Side-chain changes in a minibinder against a bacterial DUF6924 protein

The starting design is a helical minibinder of 71 residues, modelled against a bacterial DUF6924 domain-containing protein. All structures and outcomes here are computed predictions, and none is an experimental measurement.

Target: MDSQTEQNPWVIRSDFSDTAKWEHICKLISAPQGEDEFFAHVQYVNDSKYQGHSPQDLVLSLPDTYRHEFCFVVDQECVQKQEHPLLVIGFYPSDDESFGRLPRDTPPSDILTFRALPSQIQGIENNLSIANMDYEDFSDSVDGDGIFRGFS

Starting design: LSQEEKVEKLVEEFKEEMANWENLSLNEAEPLFFQIIRWGRRKLDEESAVEVMEEAAETFFEVAELIEERQ

A model of the two together, with the target as the first chain:
């Protein structure tokens, strides 16, 4: 396993009903975006132990070495809907948390979600990973149906 | 805590994580560096978050050099 890949934020498979659609959605996420052809830097996690997990259960399951405060999920809704909106989970610290908090110690109140199109994962990942934007910059810009389709 | 005290606490906690550099690869250290920047932006006012970023960068580049020399 590539150590560089292990340090990227995860795209977690939590619906195992359709492997062809999982592979299709991963291709959509990995496609280069924009004129400069930027790429999402993610690790795809295809492990059946995550089947049907809630956002809280997924965060509590992340390894102690996971150092991002966000991850992406291909769940049942993502697979079933035509636009394939991924679940974007954020678990940034509250004011009282010490640096070095492990994912398994994340309180439920710190776990936030919104939905995003596969084509938007590149921008979300790139900007969150280097602290160029905040989680709320994306979650506050979702459409009326809760799906982030880009900034207007 | 005051903003100055929060800066000191975050920087100290980051330095404790980076003190383990003999057991870290660069690929493991870089996420920690961006993690402290994200935490600073989340918890602190703009000026203090910049201070955390500056202190963290200084520590990170020193540790990155040590990691490279270990090889």
């Amino acid at each position: 396993m590539d150590s560089q890949t292990e340090q990227n934020p995860w795209v977690i498979r939590s619906d195992f009903s359709d492997t062809a659609k999982w592979e299709h959605i991963c291709k959509l996420i990995s496609a280069p975006q924009g004129e400069d052809e930027f790429f999402a830097h993610v690790q795809y996690v295809n492990d059946s132990k995550y089947q049907g997990h809630s956002p809280q259960d997924l965060v509590l399951s992340l390894p102690d070495t996971y150092r991002h405060e966000f991850c992406f999920v291909v769940d049942q809704e993502c697979v079933q809907k035509q636009e394939h909106p991924l679940l974007v989970i954020g678990f940034y610290p509250s004011d009282d948390e010490s640096f070095g908090r492990l994912p398994r110690d994340t309180p439920p109140s710190d776990i936030l979600t919104f939905r995003a199109l596969p084509s938007q994962i590149q921008g979300i990942e790139n900007n969150l990973s280097i602290a160029n934007m905040d989680y709320e910059d994306f979650s506050d810009s979702v459409d009326g149906d809760g799906i982030f389709r880009g900034f207007s | 805590l005051s903003q100055e005290e929060k800066v000191e606490k975050l920087v100290e906690e980051f330095k404790e994580e980076m003190a383990n550099w003999e057991n870290l690869s660069l690929n493991e250290a870089e996420p920690l560096f961006f993690q402290i920047i994200r935490w600073g932006r989340r918890k602190l006012d703009e000026e203090s978050a910049v201070e955390v970023m500056e202190e963290a960068a200084e520590t990170f580049f020193e540790v990155a050099e040590l990691i490279e020399e270990r090889q």

Binder helix 2 supplies most of the interface, lying against target R67 and E69, the loop from Y92 to R101, and the stretch from S129 to E136. Helix 1 joins it around target F99, which is surrounded by binder E13, F14, E17, L32, Q35, I36 and W39. Binder R38, R41 and R42 form salt bridges with target E69, D134 and E136, respectively. Each step changes the baseline, meaning the best design so far, and is compared with it.

Step 1. K43→Y, in helix 2, leaves predicted affinity about the same. The lysine rests against target P93 and D95 and hydrogen-bonds to the E97 backbone. Tyrosine lies along P93, S94 and D95 and bonds to the P93 backbone instead, while binder L32, R38 and R41 lose some contacts. Either side chain appears able to offer this loop a nonpolar surface and a polar tip. The baseline keeps K43.

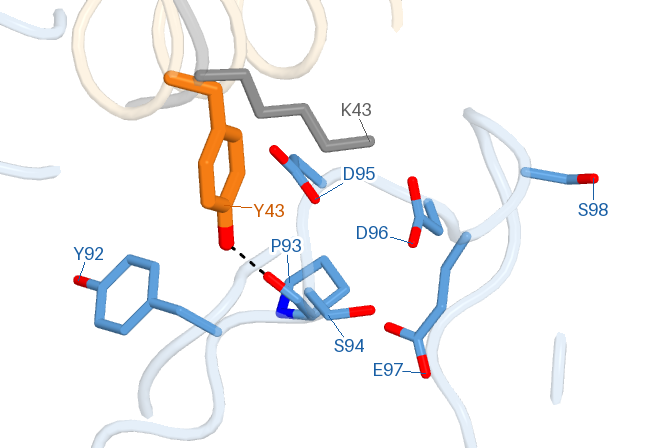
K43→Y beside target P93, S94, D95 and E97, with the old side chain in gray, the new one in orange and target residues in blue. The close-ups each come from a single predicted structure, whose polar contacts are dashed; a bond that most other predictions lack is treated as absent in the text.

Step 2. F14→I/R42→L, in helices 1 and 2, underperforms in silico. In the baseline, F14 touches target F99, and R42 lies against target Y92 while pairing with E136. The variant gives up an aromatic ring and a positive charge, and it cannot be placed reliably on the target. This step cannot separate the two effects, and neither change is kept.

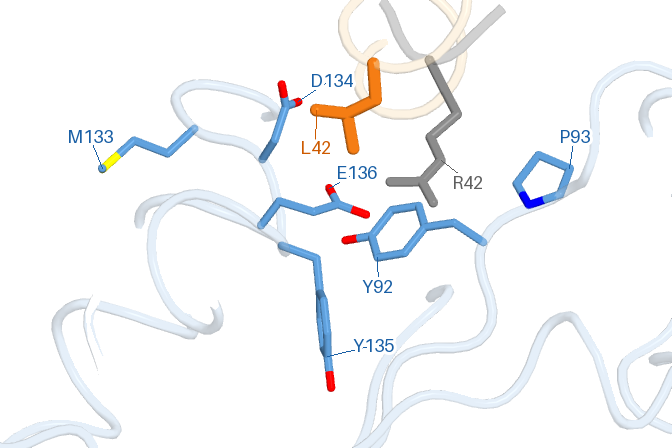
R42→L near target Y92, P93 and E136, with the variant superposed on the baseline pose.

Step 3. With W39→F, in helix 2, the design ranks about level with the baseline. Tryptophan hydrogen-bonds to target E69 and touches P93, E97, S98, F99 and R101. Phenylalanine has no ring NH to donate and retains only P93, S98 and F99, while binder E13 loses hold of target S98. The retained ring contacts may therefore be the important part. W39 stays.

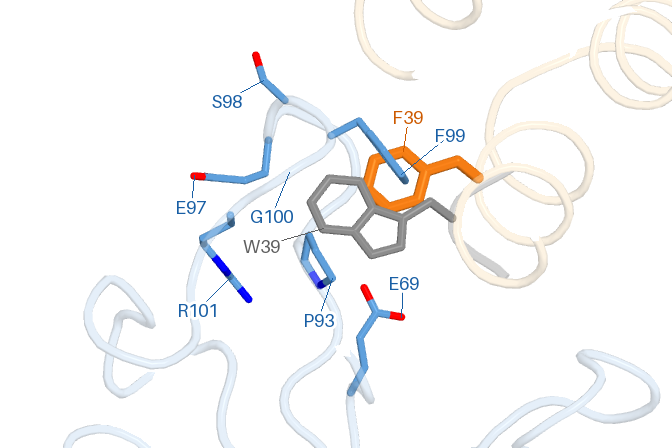
W39→F among target E69, P93, S98, F99 and R101.

Step 4. Q35→R/I37→L, both in helix 2, is predicted to improve binding. Q35 hydrogen-bonds to target E69 and lies against R67 and F99. Arginine turns the E69 interaction into a salt bridge, stays against F99, and donates hydrogen bonds to the backbone of R67, F99 and R101. L37 only grazes target A131, which I37 contacts more fully. Elsewhere, binder F34 reaches A131 and K43 bonds to the target S94 backbone, while E13 and R38 lose some contacts. A long cation suits an acid surrounded by backbone carbonyls, but the gain can be assigned only to the pair. Both changes enter the baseline.

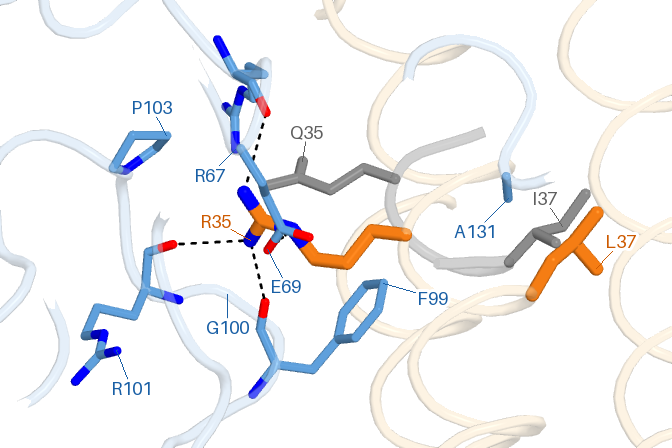
Q35→R/I37→L with target R67, E69, F99, R101 and A131.

Step 5. F14→N, in helix 1, gives much lower predicted affinity. Phenylalanine forms part of the hydrophobic surround of target F99, and the asparagine variant has no dependable placement. A small polar amide probably covers that ring poorly. F14 is retained.

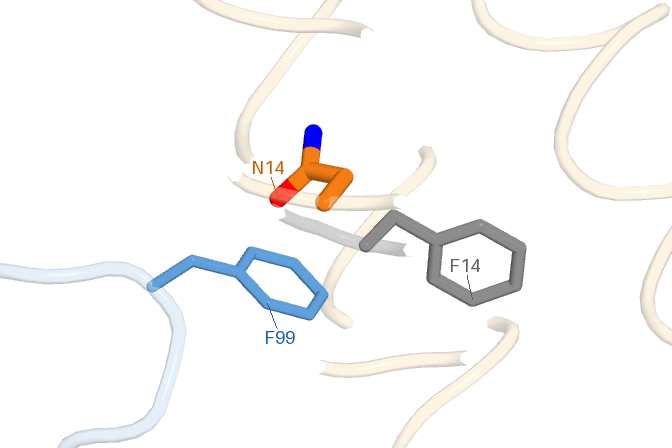
F14→N next to target F99, with the variant superposed on the baseline pose.

Step 6. For E17→R, also in helix 1, predicted binding is far weaker. E17 lies against target F99 and G100, and in the starting design it pairs with target R67. The variant's position is uncertain, but a plausible cause is the placement of a positive charge near target R67 and R101. The change is discarded.

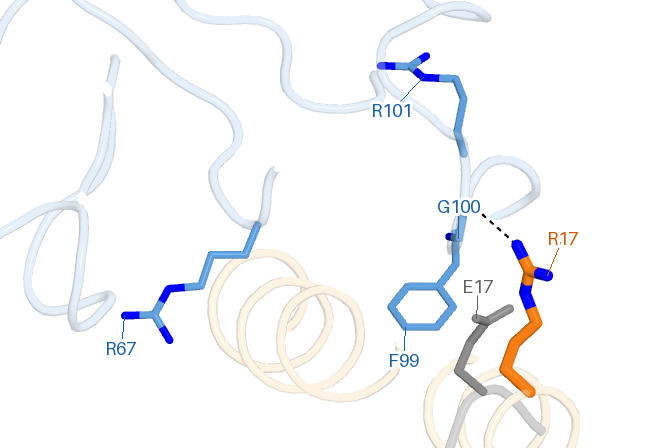
E17→R near target R67, F99, G100 and R101.

Step 7. F34→Q/W39→A, in helix 2, ranks far lower. F34 covers target S129, I130 and A131, while W39 covers P93 and E97 to F99. The variant strips an aromatic ring from each of these patches and yields no trustworthy complex. Lost nonpolar contact is a likely cause, though the share of each change is unresolved here. The baseline stands.

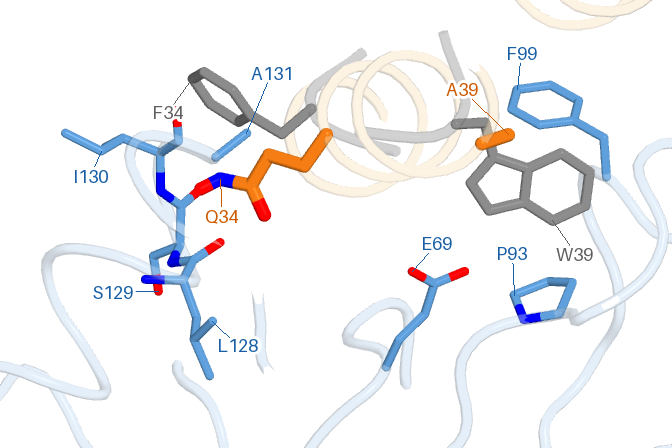
F34→Q/W39→A with target P93, F99, S129, I130 and A131.

Step 8. F34→Q alone is predicted to impair binding. Its arrangement on the target is again uncertain, and a flexible amide is presumably a poor substitute for a ring against target I130 and A131. The drop is smaller than in step 7, implying that W39→A adds a cost there. Together with step 3, this suggests that binder position 39 needs a large side chain, though not necessarily tryptophan. F34 stays.

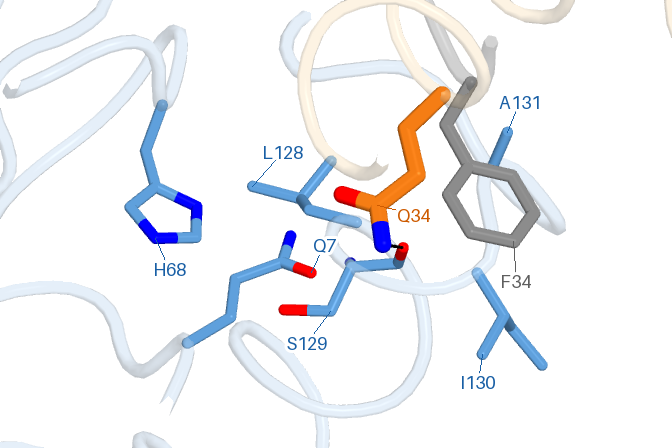
F34→Q beside target S129, I130 and A131.

Step 9. E68→R, in binder helix 3, lowers predicted affinity. Neither side chain makes lasting contact with the target. Other contacts shift in both directions: for example, binder R38 gains target Y92, while binder F34 loses target A131. These shifts do not clearly explain the result, and the change is dropped.

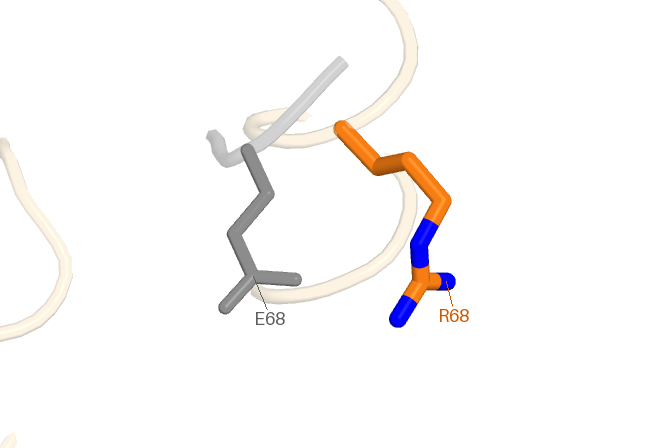
E68→R, with the old binder superposed on the new pose and no target residue near enough to draw.

Step 10. R38→E, in helix 2, underperforms by a wide margin in silico. The arginine forms a salt bridge with target E69, and the variant cannot be positioned with confidence. Charge reversal probably replaces attraction with repulsion, in a region that also holds target D134. R38 is kept.

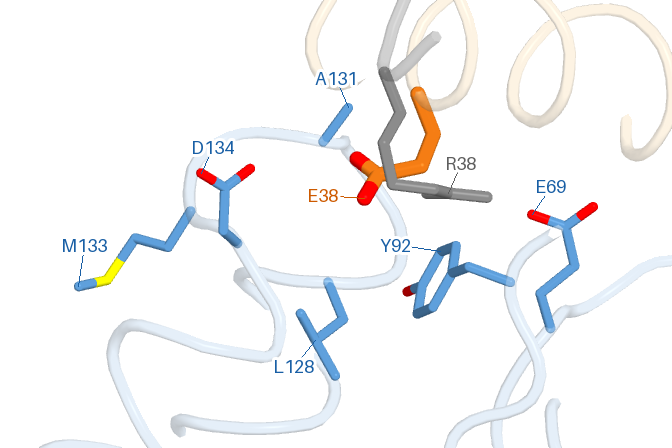
R38→E near target E69, Y92, A131 and D134.

Step 11. With F14→R, in helix 1, predicted affinity is much lower. The phenylalanine contact with target F99 has no reliable counterpart in the variant. Arginine is large and can stack on rings, so size alone seems insufficient. Along with steps 2 and 5, this points to a preference for an uncharged aromatic group, and F14 remains.

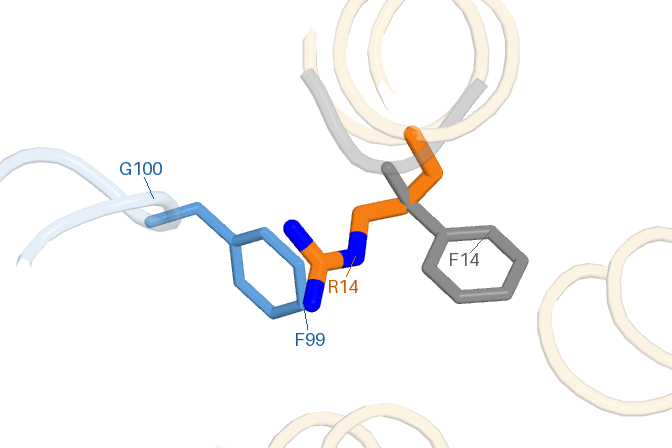
F14→R by target F99 and G100, with the variant superposed on the baseline pose.

Step 12. E28→K, early in helix 2, ranks lower. The glutamate only brushes target T65 and R67, and the lysine variant has no well-defined pose. Even a lightly touching acid may complement R67, whereas lysine would repel it. The baseline is unchanged.

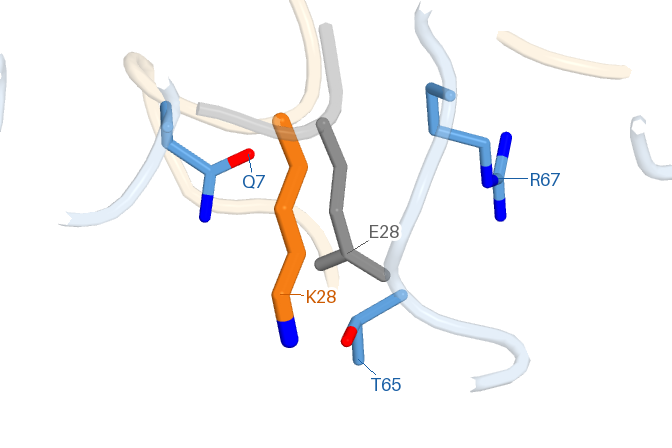
E28→K near target Q7, T65 and R67.

Step 13. E13→F, in helix 1, is predicted to impair binding severely. E13 lies against target F99, and in the starting design it also hydrogen-bonds to S98 and the F99 backbone. An extra ring might seem to suit F99, yet the resulting complex is uncertain. Crowding or the loss of a polar group could be responsible, but the contacts do not settle it. E13 stays.

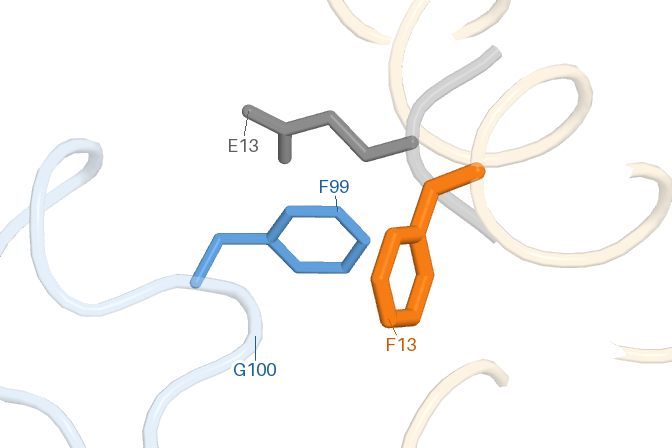
E13→F beside target F99 and G100.

Step 14. P31→I, in helix 2, gives much higher predicted affinity. Proline touches target R67 and H68, and isoleucine keeps these while reaching Q7. Binder W39 gains contact with target E69 and K43 bonds to the target E97 backbone, although L32 loses R67. The branched side chain probably fills this spot better, and replacing proline restores a backbone NH that may steady the helix. I31 joins the baseline.

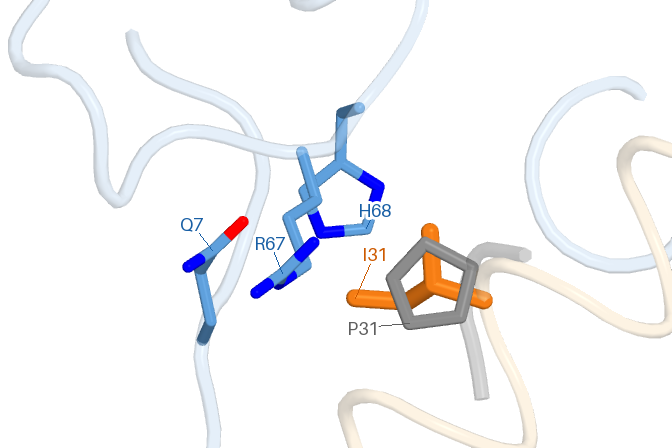
P31→I against target Q7, R67 and H68.

Step 15. R42→V, in helix 2, outperforms the baseline in silico. Valine keeps the arginine's contacts with target Y92 and P93 and gives up its salt bridge to E136. Binder L32 and L37 gain contact with target R67 and A131, respectively. Binder R35 loses its bond to the R67 backbone and sits close to the like charge of target R101. A compact nonpolar group apparently suffices against the tyrosine and proline. This makes F14→I the likelier liability in step 2, although leucine at 42 is untested alone. V42 is carried forward.

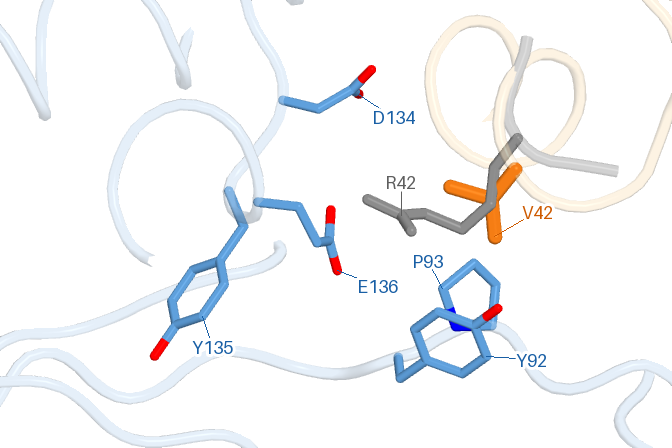
R42→V with target Y92, P93 and E136.

Step 16. R35→L, in helix 2, makes predicted binding far weaker. Despite the nearby charge of target R101, the arginine pairs with E69, lies against F99 and hydrogen-bonds to the F99 and R101 backbone. Leucine could preserve only the nonpolar contact, and its variant has no credible placement. The polar network thus appears important, and R35 is retained.

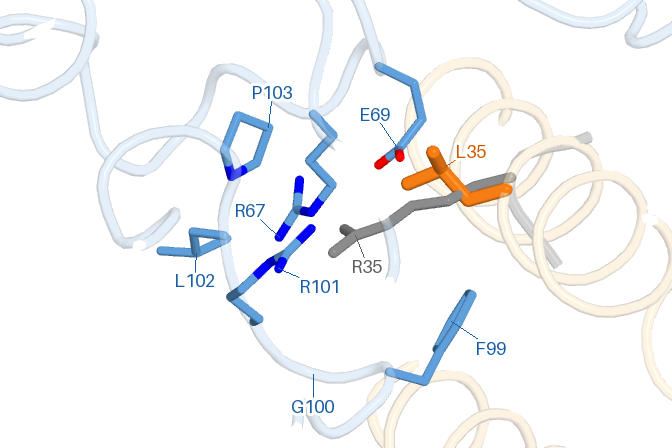
R35→L among target R67, E69, F99 and R101, with the variant superposed on the baseline pose.

The best design is the baseline from step 15, carrying P31→I/Q35→R/I37→L/R42→V. It ranks far higher than the starting design, and its interface is predicted with confidence.

Final design: LSQEEKVEKLVEEFKEEMANWENLSLNEAEILFFRILRWGRVKLDEESAVEVMEEAAETFFEVAELIEERQ

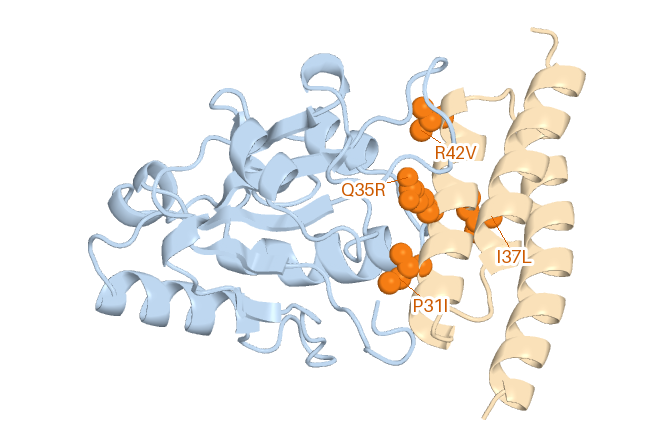
The whole final complex, with the target in pale blue, the binder in pale orange and side chains that differ from the start as orange spheres.

The predictions favor a binder that encloses target F99 with hydrophobic side chains, notably F14 and an aromatic ring at 39, supported by L10, L32 and I36. They also favor F34 against target I130 and A131, isoleucine over proline at 31 against target R67 and H68, and a compact nonpolar residue at 42 against target Y92 and P93. Position 43 accepts lysine or tyrosine.

The preferred charges follow the target surface. In the final model, binder R35 pairs with target E69 and bonds to the neighboring loop backbone, R38 pairs with target D134 and E136, and R41 with D134. Glutamates are favored at binder 13, 17 and 28, with E28 pairing with target R67. The predictions argue against polar replacements at 14 or 34, alanine at 39, phenylalanine at 13, leucine at 35, and charge reversal at 17, 28, 38 or even the distant position 68.